# Editing an antibody against an SgcJ/EcaC family oxidoreductase

The starting design was an antibody Fv of 226 residues, set against an SgcJ/EcaC family oxidoreductase from Pseudomonadota. All structures and binding outcomes here are computer predictions, not measurements.

Target sequence: MEHERRNIEQLMRRYITAWHEQNWDDWGQLFEKESDFISWRGWWGRTRDENVTLHRATPTAIESQMVNYSLTTEKVAFLSESIALVHAKWTWRDFSEDVSPPSDREGLLTMVLVKNDGDWLIRALHNSRVIE

Starting design: VH: QVQLVQSGAEVKKPGSSVKVSCKVSGGIFKYFVTNWVRQAPGQGLEWMGRIVPALDITNYAQKFQGRVTITADESTSTAYMELSSLRSEDTAVYYCARESLWEPMHIWGQGTMVTVSS VL: DIQMTQSPSSLSASVGDRVTITCQASQDISNYLNWYQHKPGKAPNLLISDATTLQTGVPSRFSGSGSGTHFTFTISSLQPEDIATYYCQHAKFLGPVTFGQGTKLEIK

Predicted complex (target, then binder):
Amino acid sequence: MEHERRNIEQLMRRYITAWHEQNWDDWGQLFEKESDFISWRGWWGRTRDENVTLHRATPTAIESQMVNYSLTTEKVAFLSESIALVHAKWTWRDFSEDVSPPSDREGLLTMVLVKNDGDWLIRALHNSRVIE
Amino acid sequence: QVQLVQSGAEVKKPGSSVKVSCKVSGGIFKYFVTNWVRQAPGQGLEWMGRIVPALDITNYAQKFQGRVTITADESTSTAYMELSSLRSEDTAVYYCARESLWEPMHIWGQGTMVTVSS
Amino acid sequence: DIQMTQSPSSLSASVGDRVTITCQASQDISNYLNWYQHKPGKAPNLLISDATTLQTGVPSRFSGSGSGTHFTFTISSLQPEDIATYYCQHAKFLGPVTFGQGTKLEIK
């Protein structure tokens, strides 16, 4: 379990690194081909490809702000040898898409990870925004 | 800064079709979901449908299913809305509006007046 | 389909008045509700997203509240330039879109 916890923590670091670099191919490789992505605006993507495609279309104004996004793993729970539940908290400092002034945003991710052939991948991700 | 520029006003006869264009300028075409909304005189705003060019997805409001066709031409950064079998009730201003993964419809075209009269 | 019902359908108020417009959804829509201002000859203008989030450049006299099925839009002190028709809208990203019937606001 300690080895598997390190592998999941490495996946979470790859997630944030790919996000900061807008490397949507590397980001997409973290997901199962058939995987669920639920956005805070209520969109439900059912495949890696459609999820990557929408994220790859990120506007230039948002690309420059992605370094202000942070992600902290709050919980890793092993439901079995091959299934893990992850909760993470995100913050996005100074967010603005054609909006001035910028504002801070925050929220939570819940992920189901599955292990296949020694590799952990995201099978489902639910993103929620916390609004105060 | 992103702008949506629509084609000019049209006068049409009942039973014909109209095709309104919406060109994206000042932005990245791959980044858009284009919605179409109309307003008839004295009436409220009415959503007609949308296109998601990156995913090759089109969605239509049930009221317009079968009469509306929404398309996109990525080479010209232009979305189109075609409404067929026009009636006098289709006299309206037609708007395109862009939304994104992070923001609702906050960038709108200037509107296209379509008048249907015999 | 989700129906959005606004109240009132029209109203007249004096400069400086507090104006309240309500929007009721036919089923629970969480906070997926936006408010638009629409002036004749202009495109609709997004004022408030996600029930409460004021858009950049929108004066602080505008506000929104509510969740679930009941939503309120408020102008705390009406100004002459606020003459318009106001619409609520339910929309999720890439989901169906429904507008309320609109509320026409006039100055006495």

Binder residues are labelled VH or VL and numbered sequentially along each chain, without an antibody numbering scheme.

CDR-H3 sat at the centre of the interface, with VH Leu101 against target His55 and VH Trp102 among target Trp40, Thr58, Pro59, Trp92 and Phe95. Both chains met at target Arg41, which formed a salt bridge with VH Glu99 and hydrogen bonds with the backbones of VH Ser100, VH Glu103 and VL Phe93. This design was the first reference, the running best against which a round was judged.

## Round 1: VH P104Y + VL F93T

Introduced into the reference, VH P104Y + VL F93T produced a large loss in predicted binding. VH Pro104 had rested on target Arg41, and VL Phe93 on target Arg41, Trp43 and Leu54. The variant could not be placed reliably, so its contacts were unknown. Tyrosine may have crowded CDR-H3, or threonine may have been too small to cover the hydrophobic patch.

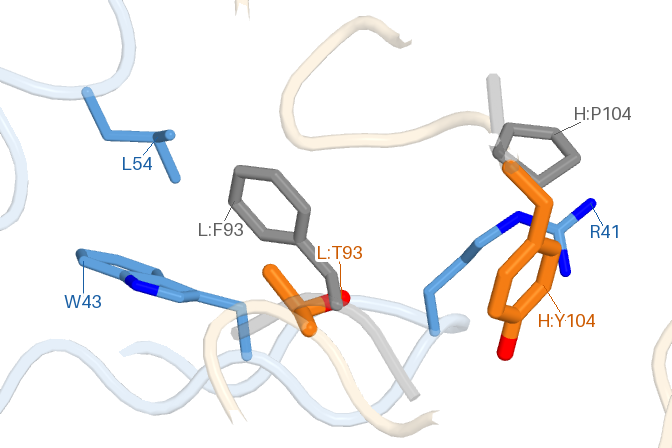
VL F93T and VH P104Y near target Arg41, Trp43 and Leu54, with old side chains gray, new ones orange and target residues blue. In every panel, a dashed line is a polar contact in that particular model; only those that persist from model to model count as bonds in the text.

## Round 2: VH L101I + VL L94G

Predicted affinity after VH L101I + VL L94G: improved. VH Ile101 kept leucine's contact with target His55 and added Ser39, Trp43 and Leu54, while VL Gly94 gave up most of the packing on target Trp43. The binder shifted, and VH Trp102 gained contact with target Trp24 and a hydrogen bond to the His55 backbone.

Isoleucine's branching may have fitted this surface better, though glycine could also have allowed the shift. Both edits entered the reference.

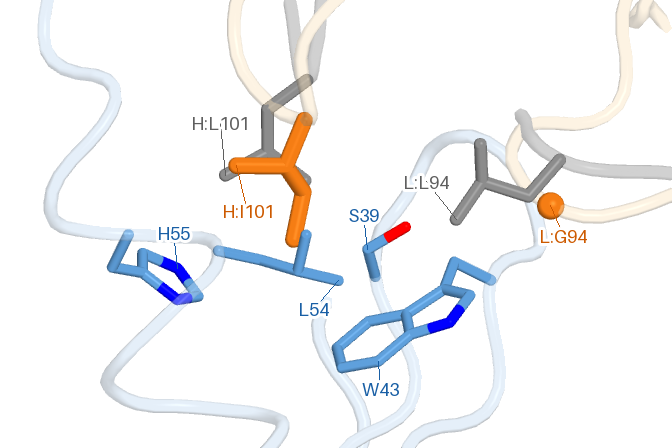
VH L101I and VL L94G with target Ser39, Trp43, Leu54 and His55.

## Round 3: VH H106M + VL Y32K

Once VH H106M + VL Y32K was in the sequence, modelled affinity was lower. VH His106 had touched target Asp98 and Val99, but methionine found no lasting partner. VL Tyr32 had covered target Arg41 and Gly42 and hydrogen-bonded to the Gly42 backbone, whereas lysine packed and bonded at target Trp40. A positive charge near Arg41 may have been a poor substitute for a ring, but either edit could have been responsible.

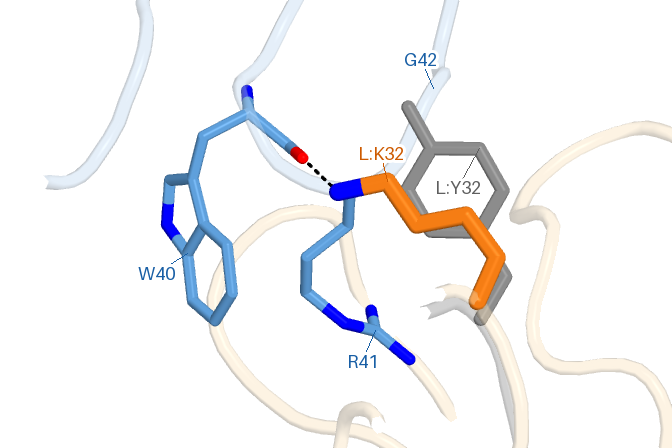
VL Y32K beside target Trp40, Arg41 and Gly42.

## Round 4: VH Y31K

Were the binder to take on VH Y31K, the prediction ran, it would lose affinity. This CDR-H1 tyrosine had lain against target Thr53, Arg56 and Ala57. Lysine ran along Ala57, Thr58 and Pro59 to a salt bridge with target Glu63. The binder moved, and VH Trp102 lost its contact with target Trp24 and its hydrogen bond to His55, which may have outweighed the new charge pair.

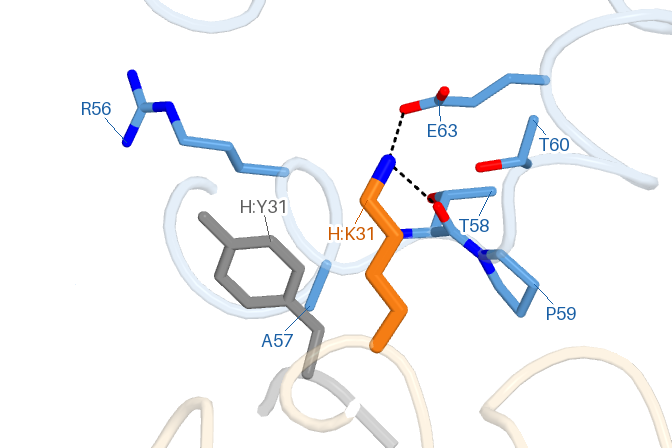
VH Y31K, with the old binder laid onto the new pose, near target Arg56, Ala57, Thr58, Pro59 and Glu63.

## Round 5: VH Y31F

Expected effect on affinity, VH Y31F: strongly detrimental. Phenylalanine, lacking only tyrosine's hydroxyl, touched the same target residues, so the local contacts did not explain the drop. VH Trp102 again lost target Trp24 and the His55 hydrogen bond, suggesting an indirect cost.

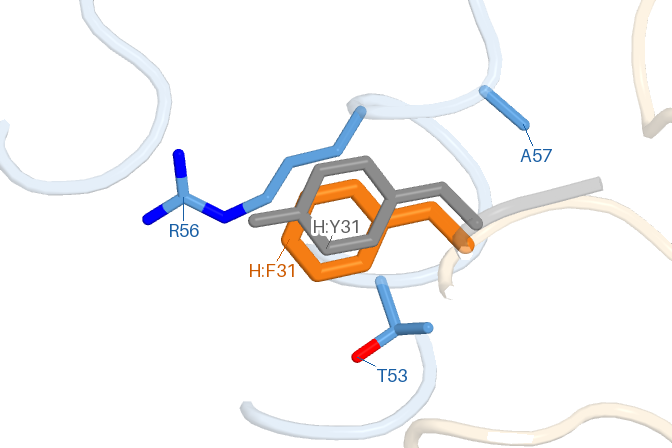
VH Y31F with target Thr53, Arg56 and Ala57.

## Round 6: VH I28T

Introduced into the reference, VH I28T produced a gain in predicted binding. Neither residue at this CDR-H1 position held a stable contact with the target. Elsewhere, VL Asp50 no longer sat near the like-charged target Glu97, and VL Thr56 let go of target Val99. Less repulsion might have helped, but the contacts offered no direct explanation. The edit was carried forward.

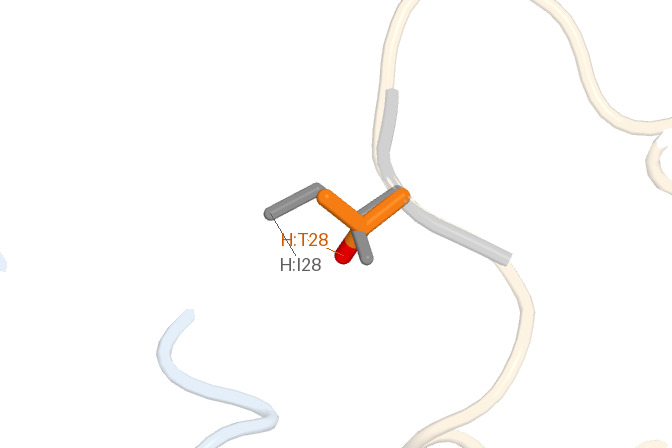
VH I28T, with no target residue close enough to draw.

## Round 7: VL S49R + VL F93I

Computed affinity after VL S49R + VL F93I: sharply reduced. The framework residue VL Ser49 had grazed target Arg41, while VL Phe93 had bonded to its backbone and covered target Trp43 and Leu54. No trustworthy pose emerged. Repulsion between the arginines and loss of the aromatic ring were both plausible causes.

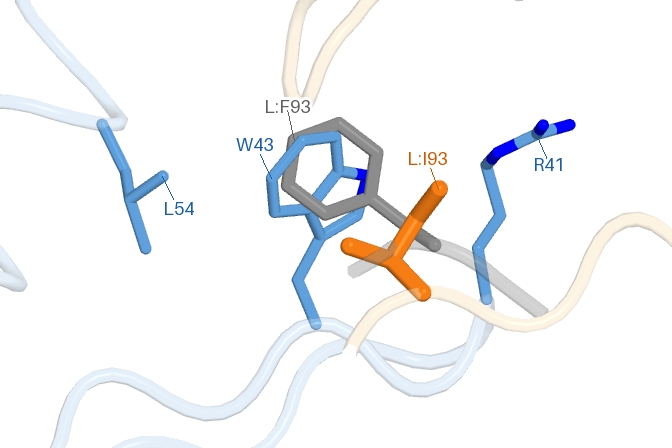
VL F93I near target Arg41, Trp43 and Leu54.

## Round 8: VL K92Y

Once VL K92Y was in place, predicted affinity was lower. Tyrosine preserved lysine's packing on target Gly42 and added a hydrogen bond to its backbone, and VL Tyr32 gained one to the target Trp40 backbone. These contacts did not account for the loss, a reminder that extra hydrogen bonds need not improve a design.

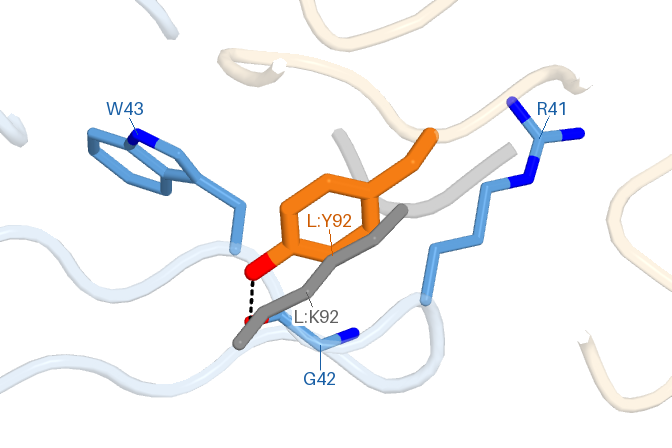
VL K92Y beside target Arg41, Gly42 and Trp43.

## Round 9: VH I101L + VH W102F

Had the binder taken on VH I101L + VH W102F, the expected result would have been weaker binding. Leucine retained isoleucine's partners except target Ser39. Phenylalanine stayed near target His55, Pro59 and Ile62, but lacked tryptophan's reach to Trp19, Trp24, Met66 and Trp92 and its hydrogen bond to His55. VL Phe93 also lost its backbone bond with target Arg41. An underfilled pocket was a likely reason, although neither edit was tested alone.

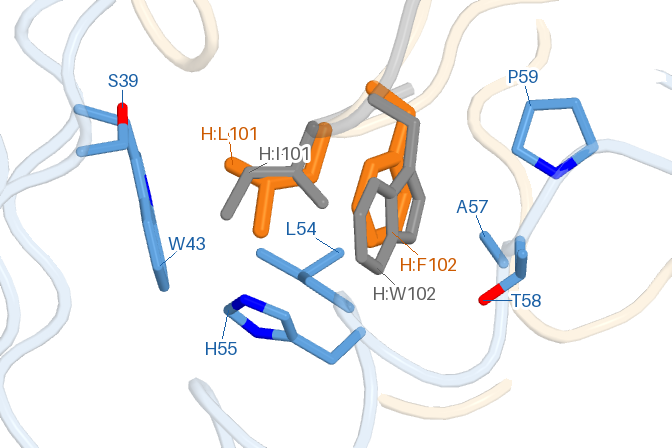
VH W102F and VH I101L with target Ser39, Trp43, Leu54, His55 and Pro59.

## Round 10: VH E103R + VL Q55H

Modelled effect on affinity, VH E103R + VL Q55H: severely detrimental. VH Glu103 had sat near the like-charged target Glu97, and arginine instead made a salt bridge with target Asp98 while still touching Pro59. VL His55 lost glutamine's faint contact with Glu97. Meanwhile, VH Trp102 came away from target Trp24 and His55, so better charge pairing may have come at the pocket's expense.

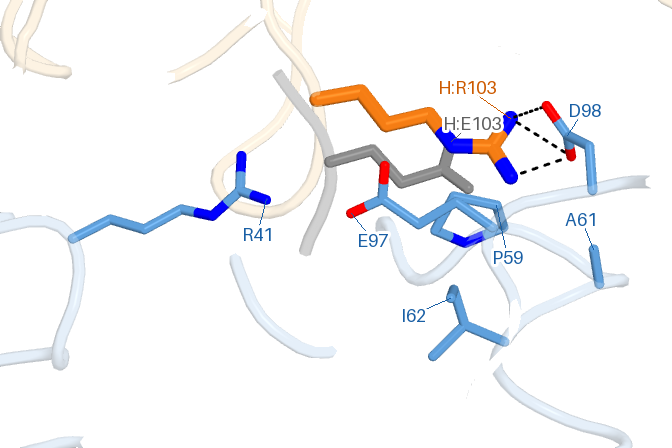
VH E103R among target Arg41, Pro59, Ile62, Glu97 and Asp98.

## Round 11: VH I101N + VH W102D

Introduced into the reference, VH I101N + VH W102D caused a steep loss in computed binding. The old side chains had covered target Trp43 and Leu54 and filled the pocket lined by Trp19, Trp24 and Trp92. The variant had no dependable placement. Small polar or charged groups are costly to pull out of water, and probably suited these greasy surfaces poorly.

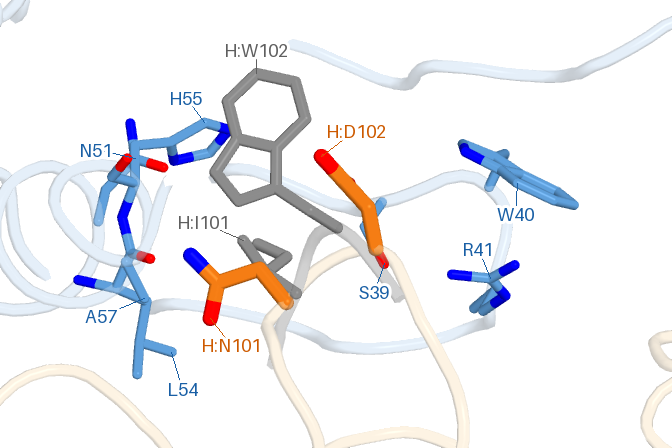
VH W102D and VH I101N, laid onto the earlier design's pose, near target Ser39, Trp40, Arg41, Leu54 and His55.

## Round 12: VH Y31T + VH P104W

Predicted affinity after VH Y31T + VH P104W: greatly reduced. VH Tyr31 had spanned target Thr53, Arg56 and Ala57, while VH Pro104 had only brushed Arg41. Where the variant sat was uncertain. Threonine may have been too short, and proline may have been shaping CDR-H3 in a way bulky tryptophan could not.

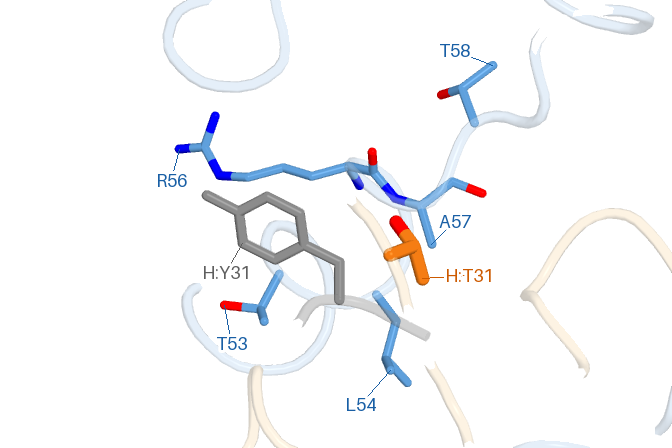
VH Y31T, laid onto the earlier design's pose, with target Thr53, Arg56 and Ala57.

## Round 13: VH H106N + VL G94L

Once VH H106N + VL G94L was in the sequence, expected affinity was higher. The restored VL Leu94 packed against target Trp43 again. VH His106 by now had no persistent target contact, and asparagine made none either.

Target Arg41 changed partners, trading a salt bridge with VL Asp50 for one with VH Glu99, and a bond to the VH Trp102 backbone for bonds to those of VH Ser100 and Glu103. Both the hydrophobic cover and this rearrangement may have helped. The two edits joined the reference together.

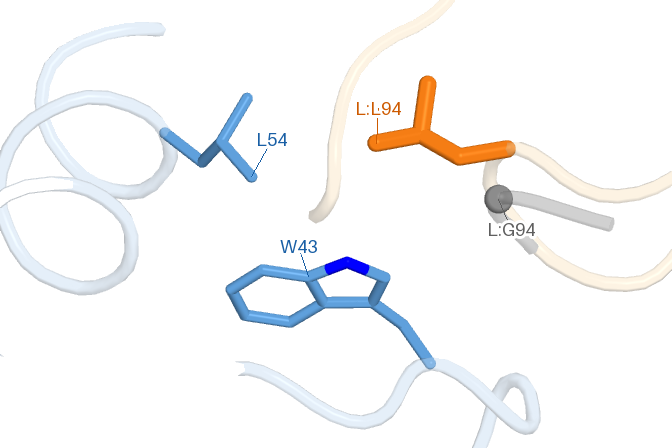
VL G94L beside target Trp43 and Leu54.

## Round 14: VH S100P

Had the binder adopted VH S100P, the predicted result would have been a major loss of binding. The VH Ser100 backbone had hydrogen-bonded to target Arg41, and with proline no convincing pose was found. Proline restricts backbone geometry and lacks an amide hydrogen, so it may have distorted the loop leading into VH Ile101 and Trp102.

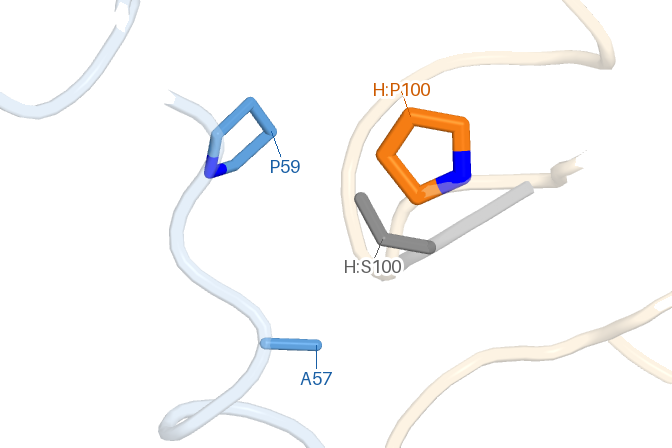
VH S100P, laid onto the earlier design's pose, near target Ala57 and Pro59.

## The final design

The best design came from round 13, with predicted binding far better than at the start. It carried VH I28T + VH L101I + VH H106N, while VL had returned to its original sequence. Its interface was modelled with confidence.

Final design: VH: QVQLVQSGAEVKKPGSSVKVSCKVSGGTFKYFVTNWVRQAPGQGLEWMGRIVPALDITNYAQKFQGRVTITADESTSTAYMELSSLRSEDTAVYYCARESIWEPMNIWGQGTMVTVSS VL: DIQMTQSPSSLSASVGDRVTITCQASQDISNYLNWYQHKPGKAPNLLISDATTLQTGVPSRFSGSGSGTHFTFTISSLQPEDIATYYCQHAKFLGPVTFGQGTKLEIK

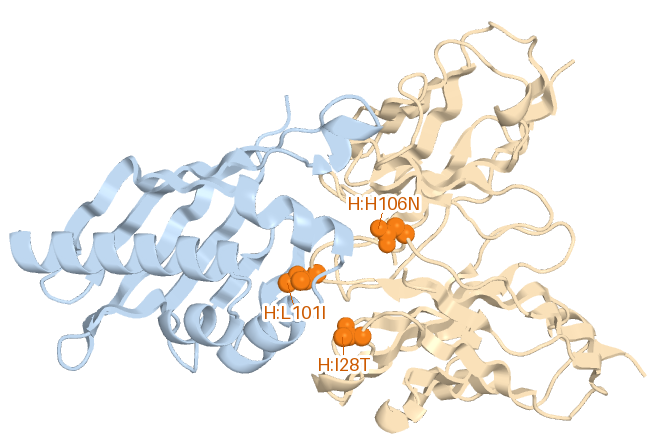
The whole final complex, with the target pale blue, the binder pale orange and side chains that differ from the start as orange spheres.

## What this target wants from a binder

The predictions favored a hydrophobic CDR-H3 tip. Tryptophan at VH 102 filled the pocket of target Trp19, Trp24, Ile62, Met66 and Trp92 and hydrogen-bonded to the His55 backbone. Beside it, isoleucine at VH 101, phenylalanine at VL 93 and leucine at VL 94 covered the target's Trp43 and Leu54 patch.

They also favored surrounding target Arg41 with an acid at VH 99, backbone hydrogen bonds from both CDR3 loops, and tyrosine at VL 32. Single edits supported tyrosine at VH 31, serine at VH 100, lysine at VL 92 and, away from the contact surface, threonine at VH 28.

The predictions argued against proline at VH 100 and, on the weaker evidence of paired edits, against large aromatics at VH 104, smaller residues at VL 93 and a polar CDR-H3 tip. New salt bridges did not pay when VH Trp102 lost part of its hold on the pocket.